Editing a nanobody against a Double Cache domain protein

The starting design is a 118-residue nanobody set against a Double Cache domain-containing protein from Methanomicrobiales, possibly just one domain of it. All structures and outcomes here are computed predictions, untested by experiment.

Target: MRTREQVTELVNLTAGAMEKDAPGTIARINAGEHPFWDRENRALYVFVYDTNVTIVAEADNPRLIGVNMKGKTDVAGTPFREQIVEKALAGGTGWVDYIWMIPDRNGVYSKSAYFRRVEGSDSATYIVASGMYTPCAE

Starting nanobody: EVQLQESGGGLVQAGGSLRLSCAASGSTLTPKIMGWYRQAPGKQREVVAVISIDGGRLYVDSVKGRFTISRDNAKNTVYLQMNSLKPEDTAVYYCNVNLDYYGVDEEWGKGTLVTVSS

Co-folded model of the target and the binder:
């Protein structure tokens, strides 16, 4: 697992890249390129929402690009994507916790996602995020 | 379109057992996540247990050790074995399936009532 510092560093690096070249950065994220999807820890990846909770970039699953996620929750009913966007618009940065099941692993995990609002080179507002996993408390 | 058929609800005395079943039909895909949720009168619907296609499980704390979720991927069916039932388990139990891990292709059952008398 990665530390909170590694997650925040990845988000901040990505936000900086978005400020300089949002379309190019989005294309690299969606292509699964390093550093936006870590070569050694495949659970460390970037995802990006617009202000309408639409997936702009998803390194982990490109079939989600363009899907609006309003009304969608984790398995416990947490609308974490709406929370990420809402909190990013209100406060710029923060953390959100939710439940995630990983396809290639047994068990259920807590995921903590760090998010950052950024104004891209194209003058659009994006919410850049990445997360880390912990086993759920028993 | 996925359709869900729930069974196994009913009235049982405290300390008793029930087994809920829910079969998913209308899709050739095996659901990635199947689960049981419940709603007691005057309360929000809450997760009871979920199981992923590869056997990962989540239980709410109040049912750990008493309830067991399982699934039969060949039949697209999820089960909830409910033992040592308590009056506070009284609720409408809803089956839920997701064809993905992201909550996009989700379907709910109509619910089955479980009543636990003291």
């Amino acid at each position: 697992m990665r530390t909170r510092e590694q997650v925040t560093e990845l988000v901040n690096l990505t936000a900086g890249a978005m400020e300089k070249d949002a379309p190019g950065t989005i294309a690299r994220i969606n292509a699964g390129e390093h550093p936006f999807w870590d070569r050694e820890n495949r659970a460390l990846y970037v995802f990006v929402y617009d202000t309408n909770v639409t997936i702009v970039a998803e390194a982990d699953n490109p079939r989600l690009i363009g899907v609006n996620m309003k009304g969608k929750t984790d398995v416990a009913g947490t609308p974490f994507r709406e929370q990420i966007v809402e909190k990013a618009l209100a406060g710029g940065t923060g953390w959100v916790d939710y439940i995630w099941m990983i396809p290639d692993r047994n068990g259920v995990y807590s995921k903590s996602a760090y998010f950052r609002r950024v104004e891209g080179s194209d003058s659009a507002t994006y919410i850049v995020a990445s997360g880390m996993y912990t086993p759920c408390a028993e | 379109e996925v359709q869900l058929q729930e069974s196994g609800g009913g009235l049982v005395q405290a300390g008793g057992s029930l087994r809920l079943s829910c079969a998913a039909s209308g899709s050739t895909l095996t659901p990635k996540i199947m689960g049981w949720y419940r709603q007691a009168p005057g309360k929000q619907r809450e997760v009871v247990a979920v199981i992923s296609i590869d056997g990962g499980r989540l239980y709410v704390d109040s049912v750990k050790g008493r309830f067991t979720i399982s699934r039969d991927n060949a039949k697209n069916t999820v089960y909830l074995q409910m033992n040592s039932l308590k009056p506070e388990d009284t609720a409408v139990y809803y089956c839920n399936v997701n064809l993905d891990y992201y909550g996009v292709d989700e379907e709910w059952g109509k619910g089955t009532l479980v009543t636990v008398s003291s």

Numbering runs sequentially along each chain, without an antibody scheme. The nanobody's Ile33 (CDR1), Tyr37 and Val47 (framework) and Val50 (CDR2) gather around a target loop bearing Val75 and Ala76. Its CDR2 also meets target Met101 and Val108, while CDR3 stretches from target Pro103 to Asp60 and Lys72. Each step edits the nanobody and is compared with the incumbent, the best design so far.

Q: What happens with p.Ser52Val, p.Leu58Ile, p.Tyr101Leu and p.Tyr102Phe? Binder Ser52 and Tyr101 lie against target Met101, and binder Leu58 against target Val108. Binder Tyr102 hydrogen-bonds to target Asp60 and Asn61 and rests on Leu64 and Trp100.

A: The variant is predicted to bind far worse, with no reliable placement on the target. Phenylalanine lacks tyrosine's hydrogen-bonding hydroxyl, which may matter, but any of the four edits could be responsible.

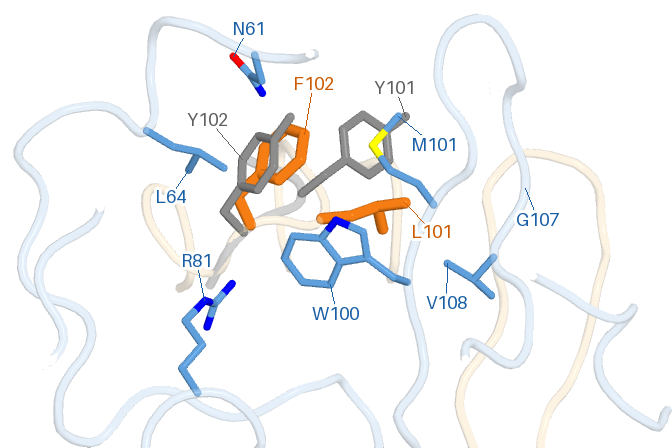
Edits p.Tyr102Phe and p.Tyr101Leu near target Asn61, Leu64, Trp100 and Met101, with old side chains gray, new ones orange and target residues blue. Only one of the repeated predictions is pictured each time, with dashes for its possible hydrogen bonds; only those that persist from model to model count as bonds in the text.

Q: How does p.Ile33Asp fare, replacing a CDR1 side chain that sits against target Val75 and Met101?

A: Predicted affinity decreases sharply, and the binding pose becomes uncertain. Both target neighbours are hydrophobic, so aspartate probably gives up nonpolar contact while bringing a charge that is costly to bury.

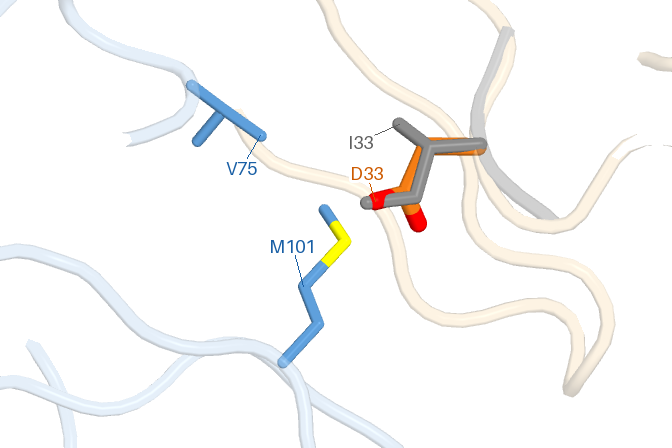
Edit p.Ile33Asp beside target Val75 and Met101, with the variant laid onto the earlier design's pose.

Q: What about p.Arg57Val with p.Tyr101Lys? Binder Arg57 only grazes target Val108, while binder Tyr101 leans on target Met101 and Pro103.

A: The modelled interface deteriorates, leaving no dependable pose. A flexible, charged lysine may be a poor substitute for a flat ring against methionine and proline, though its effect cannot be separated from the valine's.

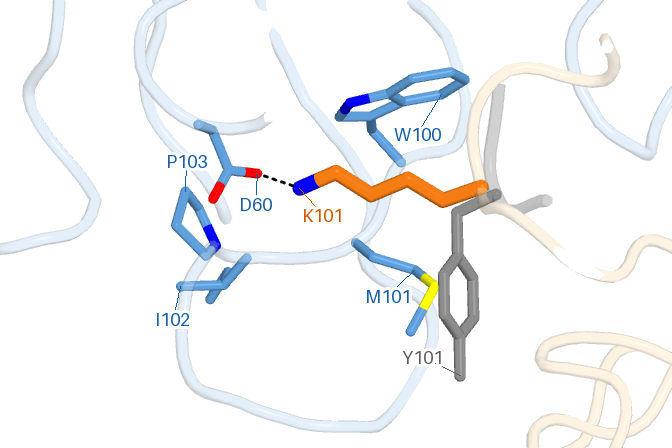
Edit p.Tyr101Lys near target Trp100, Met101 and Pro103.

Q: What comes of p.Asp54Asn, p.Leu58Trp, p.Tyr102Arg and p.Gly103Trp? Binder Asp54 brushes target Asp104 and Asn106, and binder Gly103 brushes target Lys72. Binder Leu58 contacts target Val108, and binder Tyr102 fills the site by target Asp60, Leu64 and Trp100.

A: These edits are expected to reduce affinity greatly, and no clear binding arrangement emerges. Losing the tyrosine ring or crowding the interface with tryptophans could each explain it.

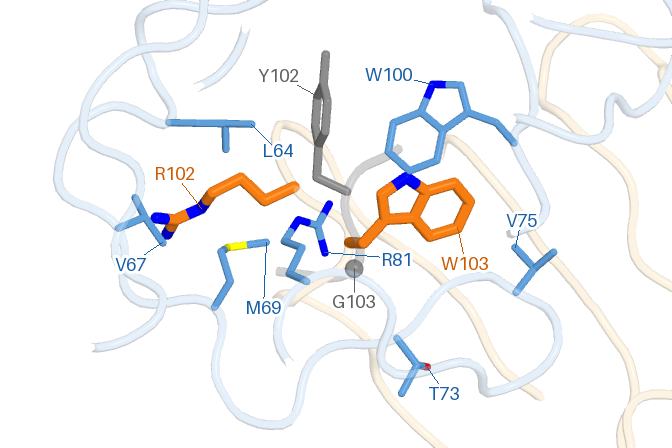
Edits p.Tyr102Arg and p.Gly103Trp near target Leu64, Val75 and Trp100, with the variant laid onto the earlier design's pose.

Q: What does p.Gly56Arg do to a CDR2 position that lightly touches target Met101, Gly107 and Val108?

A: The nanobody is predicted to bind worse, and its placement is unreliable. The slight original contacts explain little. Glycine may allow a backbone turn or a close approach that a long side chain hinders.

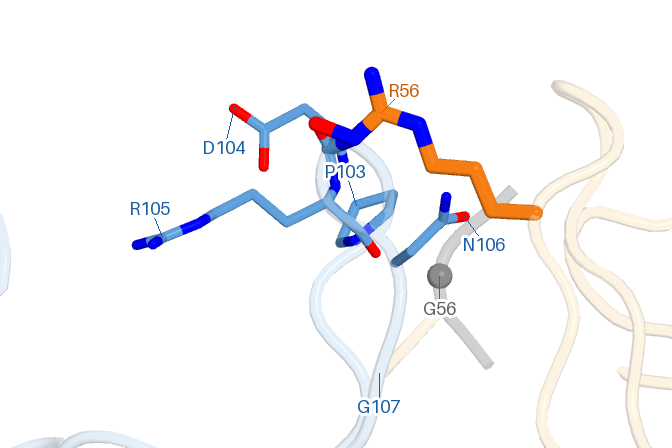
Edit p.Gly56Arg beside the target stretch from Pro103 to Gly107.

Q: How do p.Asp54Leu, p.Gly56Lys, p.Arg57Leu and p.Gly103Lys turn out? The three CDR2 residues skim the target between Asp104 and Val108, with binder Gly56 also near target Met101, and binder Gly103 skims target Lys72.

A: Predicted affinity decreases, again without a trustworthy pose. Replacing binder Gly56 was enough for a loss in the previous step, so it is a plausible contributor here.

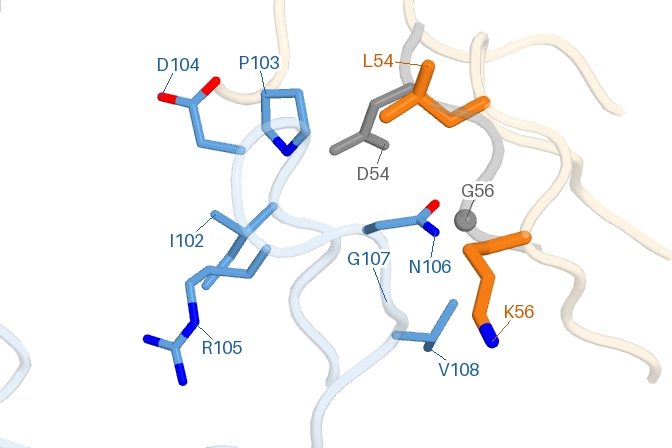
Edits p.Gly56Lys and p.Asp54Leu along the target stretch from Ile102 to Val108.

Q: What follows from p.Leu58Ala and p.Tyr101Val, which shorten the side chains meeting target Val108 and target Met101 and Pro103, respectively?

A: The modelled interface deteriorates severely, and the nanobody's position is left in doubt. Both replacements remain nonpolar, so size and shape may matter as much as hydrophobicity at one or both sites.

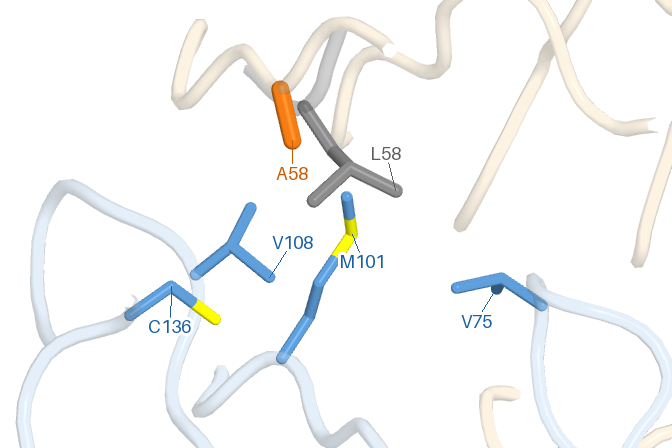
Edit p.Leu58Ala near target Met101 and Val108, with the variant laid onto the earlier design's pose.

Q: What is the effect of p.Asp54Lys, p.Leu58Ile, p.Tyr102Glu and p.Val104Ala? Binder Asp54 is just within reach of target Asn106, and binder Leu58 meets target Val108. Binder Tyr102 bonds to target Asp60 and Asn61, while binder Val104 rests on target Met69 and bonds through its backbone to target Lys72.

A: A large drop in affinity is predicted, with no convincing pose. Among several possible causes, glutamate would remove the ring and put a negative charge near target Asp60.

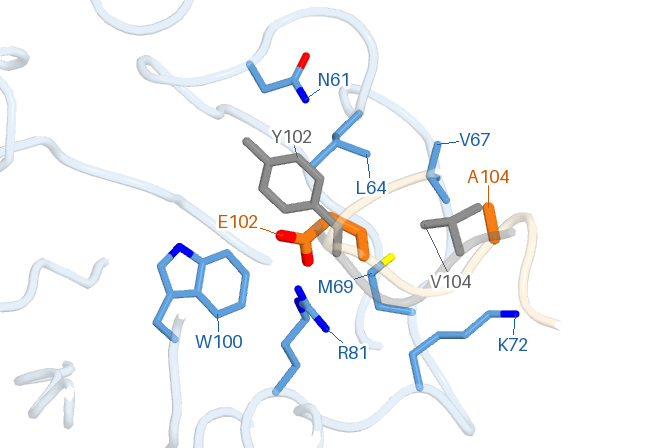
Edits p.Tyr102Glu and p.Val104Ala near target Asn61, Leu64, Met69 and Trp100, with the variant laid onto the earlier design's pose.

Q: How does the interface respond to p.Val50Trp, where the CDR2 valine nestles against target Val75?

A: This edit is expected to reduce affinity substantially, and the pose cannot be pinned down. Other binder residues already surround target Val75, so there is probably too little room for tryptophan's double ring.

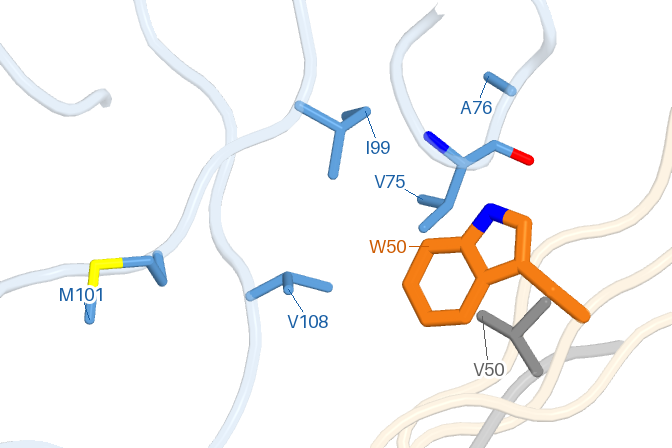
Edit p.Val50Trp near target Val75, Ala76 and Met101.

Q: Where do p.Leu58Ser and p.Tyr101Leu lead? Binder Leu58 covers target Val108, and binder Tyr101 covers target Met101 and Pro103.

A: The result is predicted to bind much worse and has no well-defined pose. As with alanine and valine at these positions, the likely cost is lost nonpolar contact, from either edit or both. The starting design is still the incumbent.

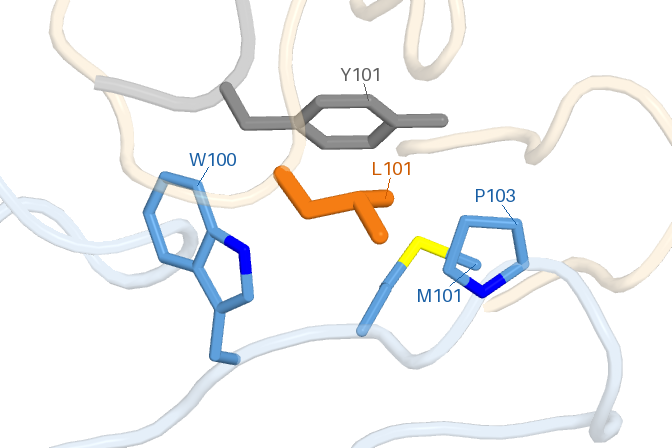
Edit p.Tyr101Leu beside target Trp100, Met101 and Pro103.

Q: What happens with p.Gly103Arg, at a CDR3 glycine that makes only glancing contact with target Lys72?

A: Predicted affinity increases, and this variant becomes the incumbent. Binder Arg103 hydrogen-bonds to the backbone of target Thr73 and lies along Asp74 and Val75. Binder Tyr102 also gains contact with target Glu58, including a hydrogen bond. Arginine's reach and hydrogen-bond donors seem to suit this loop's backbone oxygens. Tryptophan and lysine appeared here only alongside other edits, so their own effects are unknown.

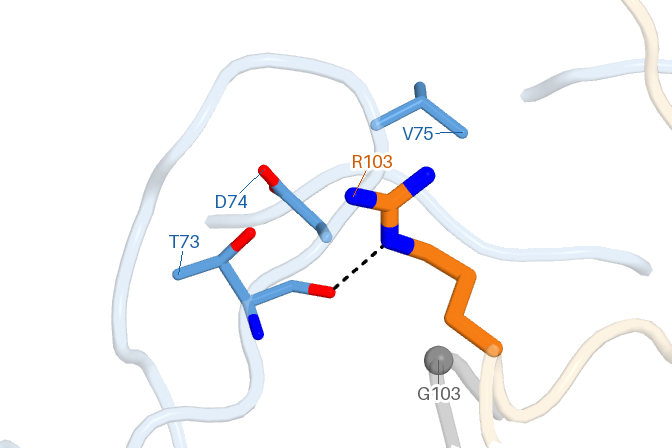
Edit p.Gly103Arg beside target Thr73, Asp74 and Val75.

Q: What about p.Asp54Asn with p.Tyr101Trp? In the new incumbent, binder Asp54 hydrogen-bonds to target Asn106 and the Gly107 backbone, and binder Tyr101 rests on target Met101.

A: The modelled interface improves, and both edits are carried forward. Binder Asn54 bonds to the backbone of target Pro103 instead, and binder Trp101 spans target Met101 and Pro103. Binder Val104 regains its backbone bond to target Lys72, while binder Tyr102 leaves target Glu58. The broader ring may cover the nonpolar patch better, and asparagine can donate a hydrogen bond where aspartate cannot, but neither edit is isolated.

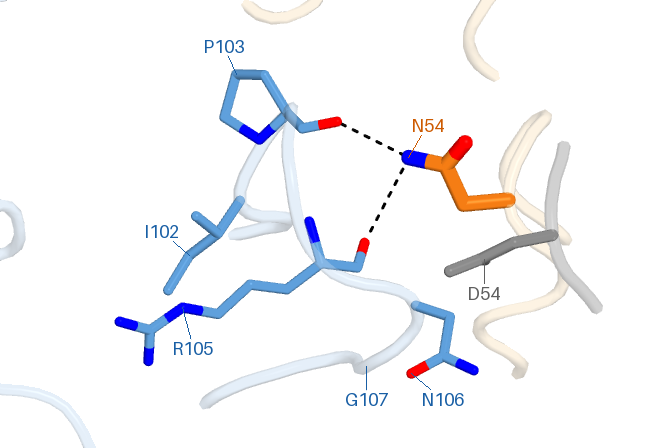
Edit p.Asp54Asn near target Pro103, Asn106 and Gly107.

Q: How does p.Asn98Arg fare, at a CDR3 position with no consistent contact with the target?

A: It is predicted to bind far worse. Binder Arg98 bonds to the backbone of target Thr73 and Asp74 and touches Val75, but binder Arg103 loses its hold on those same residues. The two positively charged side chains appear to compete for one site, so the edit is dropped.

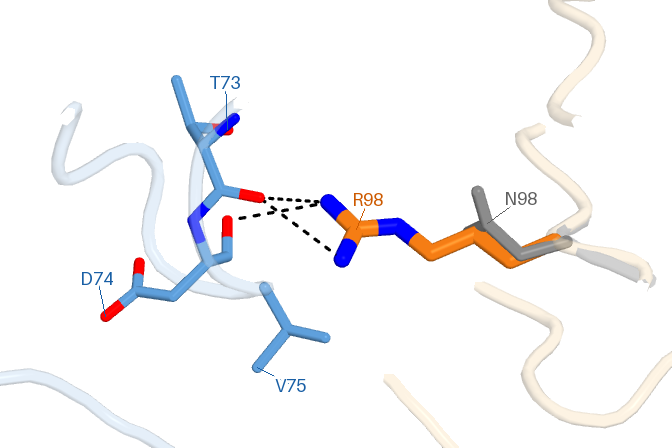
Edit p.Asn98Arg beside target Thr73, Asp74 and Val75.

Q: What comes of p.Ile33Leu, p.Asn54Val, p.Gly55Ser and p.Gly56Glu? Binder Ile33 contacts target Val75 and Met101, binder Asn54 bonds to the target Pro103 backbone, and both glycines hover near target Asn106.

A: Predicted affinity falls steeply. Binder Leu33 keeps target Met101 but loses Val75, and binder Ser52 also parts from target Met101. Binder Val54 and Ser55 make no lasting contact, and binder Glu56 merely grazes target Asn106 and Gly107. A reshaped CDR2 and a poorer fit at position 33 could both contribute.

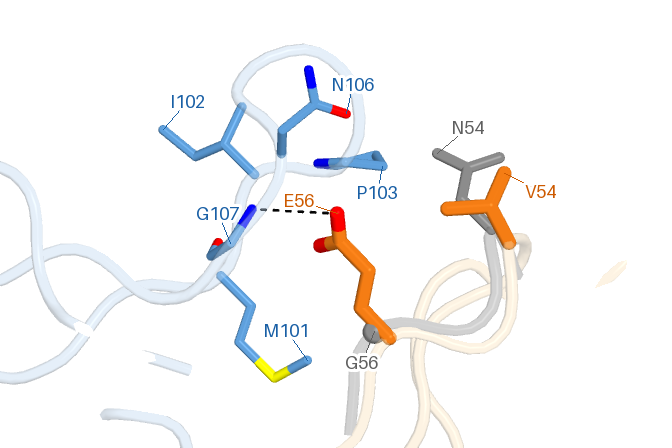
Edits p.Gly56Glu and p.Asn54Val near target Met101, Pro103 and Asn106, with the old binder laid onto the new pose.

Q: What is the effect of p.Asn54Ser, p.Asn98Arg, p.Arg103Gly and p.Glu106Thr? Binder Asn54 bonds to the target Pro103 backbone, binder Arg103 holds target Thr73 through Val75, and binder Asn98 and Glu106 have no regular partners.

A: The combination is expected to enhance affinity and becomes the incumbent. Binder Arg98 bonds to target Thr73 and the backbone of both Thr73 and Asp74, and lies against Val75. Binder Tyr102 gains a backbone bond to target Arg81. Binder Ser54 and Gly103 touch the target only faintly, and binder Thr106 has no steady contact. Removing Arg103 plausibly lets Arg98 take the site without competition, although the other two edits may also contribute.

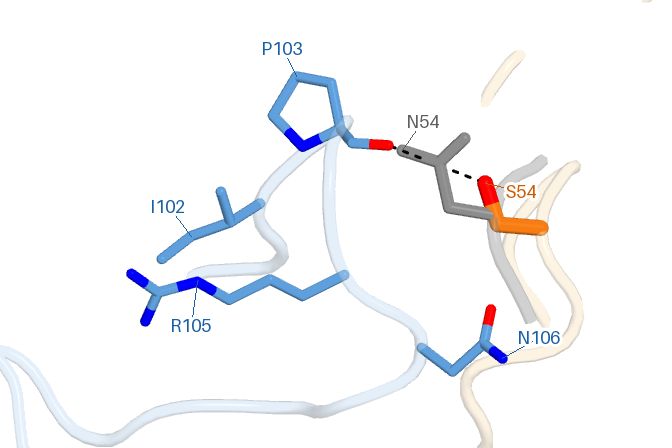
Edit p.Asn54Ser near target Pro103, Arg105 and Asn106.

That design is the best overall. It differs from the start by p.Asp54Ser, p.Asn98Arg, p.Tyr101Trp and p.Glu106Thr and is predicted to bind far better, though confidence in its modelled interface is only moderate.

Final nanobody: EVQLQESGGGLVQAGGSLRLSCAASGSTLTPKIMGWYRQAPGKQREVVAVISISGGRLYVDSVKGRFTISRDNAKNTVYLQMNSLKPEDTAVYYCNVRLDWYGVDTEWGKGTLVTVSS

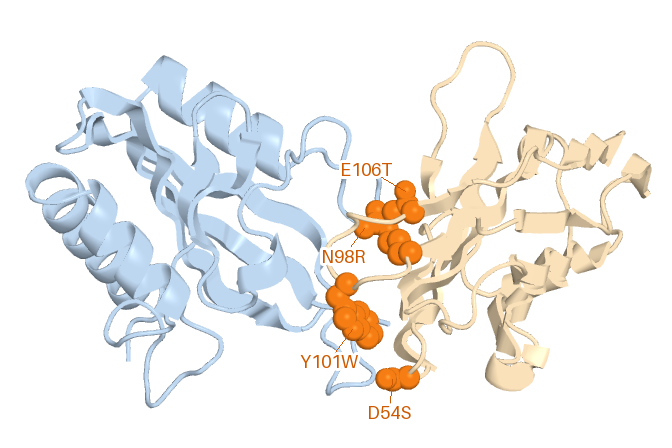
The whole final complex, with the target pale blue, the binder pale orange and side chains that differ from the start as orange spheres.

For this target, the predictions favor close-fitting hydrophobic side chains around its Val75, Ala76, Met101 and Val108, supplied by binder Ile33, Val47, Val50 and Leu58, with binder Tyr37 bonding to the target Val75 backbone. They favor a single arginine reaching the target loop from Thr73 to Val75, from binder position 103 or, as in the best design, 98.

In CDR3 they also favor a broad aromatic ring at binder 101 over target Met101 and Pro103, tyrosine at binder 102 between target Asp60, Leu64 and Trp100, and valine at binder 104 against target Val67 and Met69. Support for these and for binder Leu58 comes from contacts and combined edits only.

The changes to avoid, according to the predictions, are a negative charge at binder 33, a bulky ring at 50, a long charged side chain in place of Gly56, and arginines at both 98 and 103.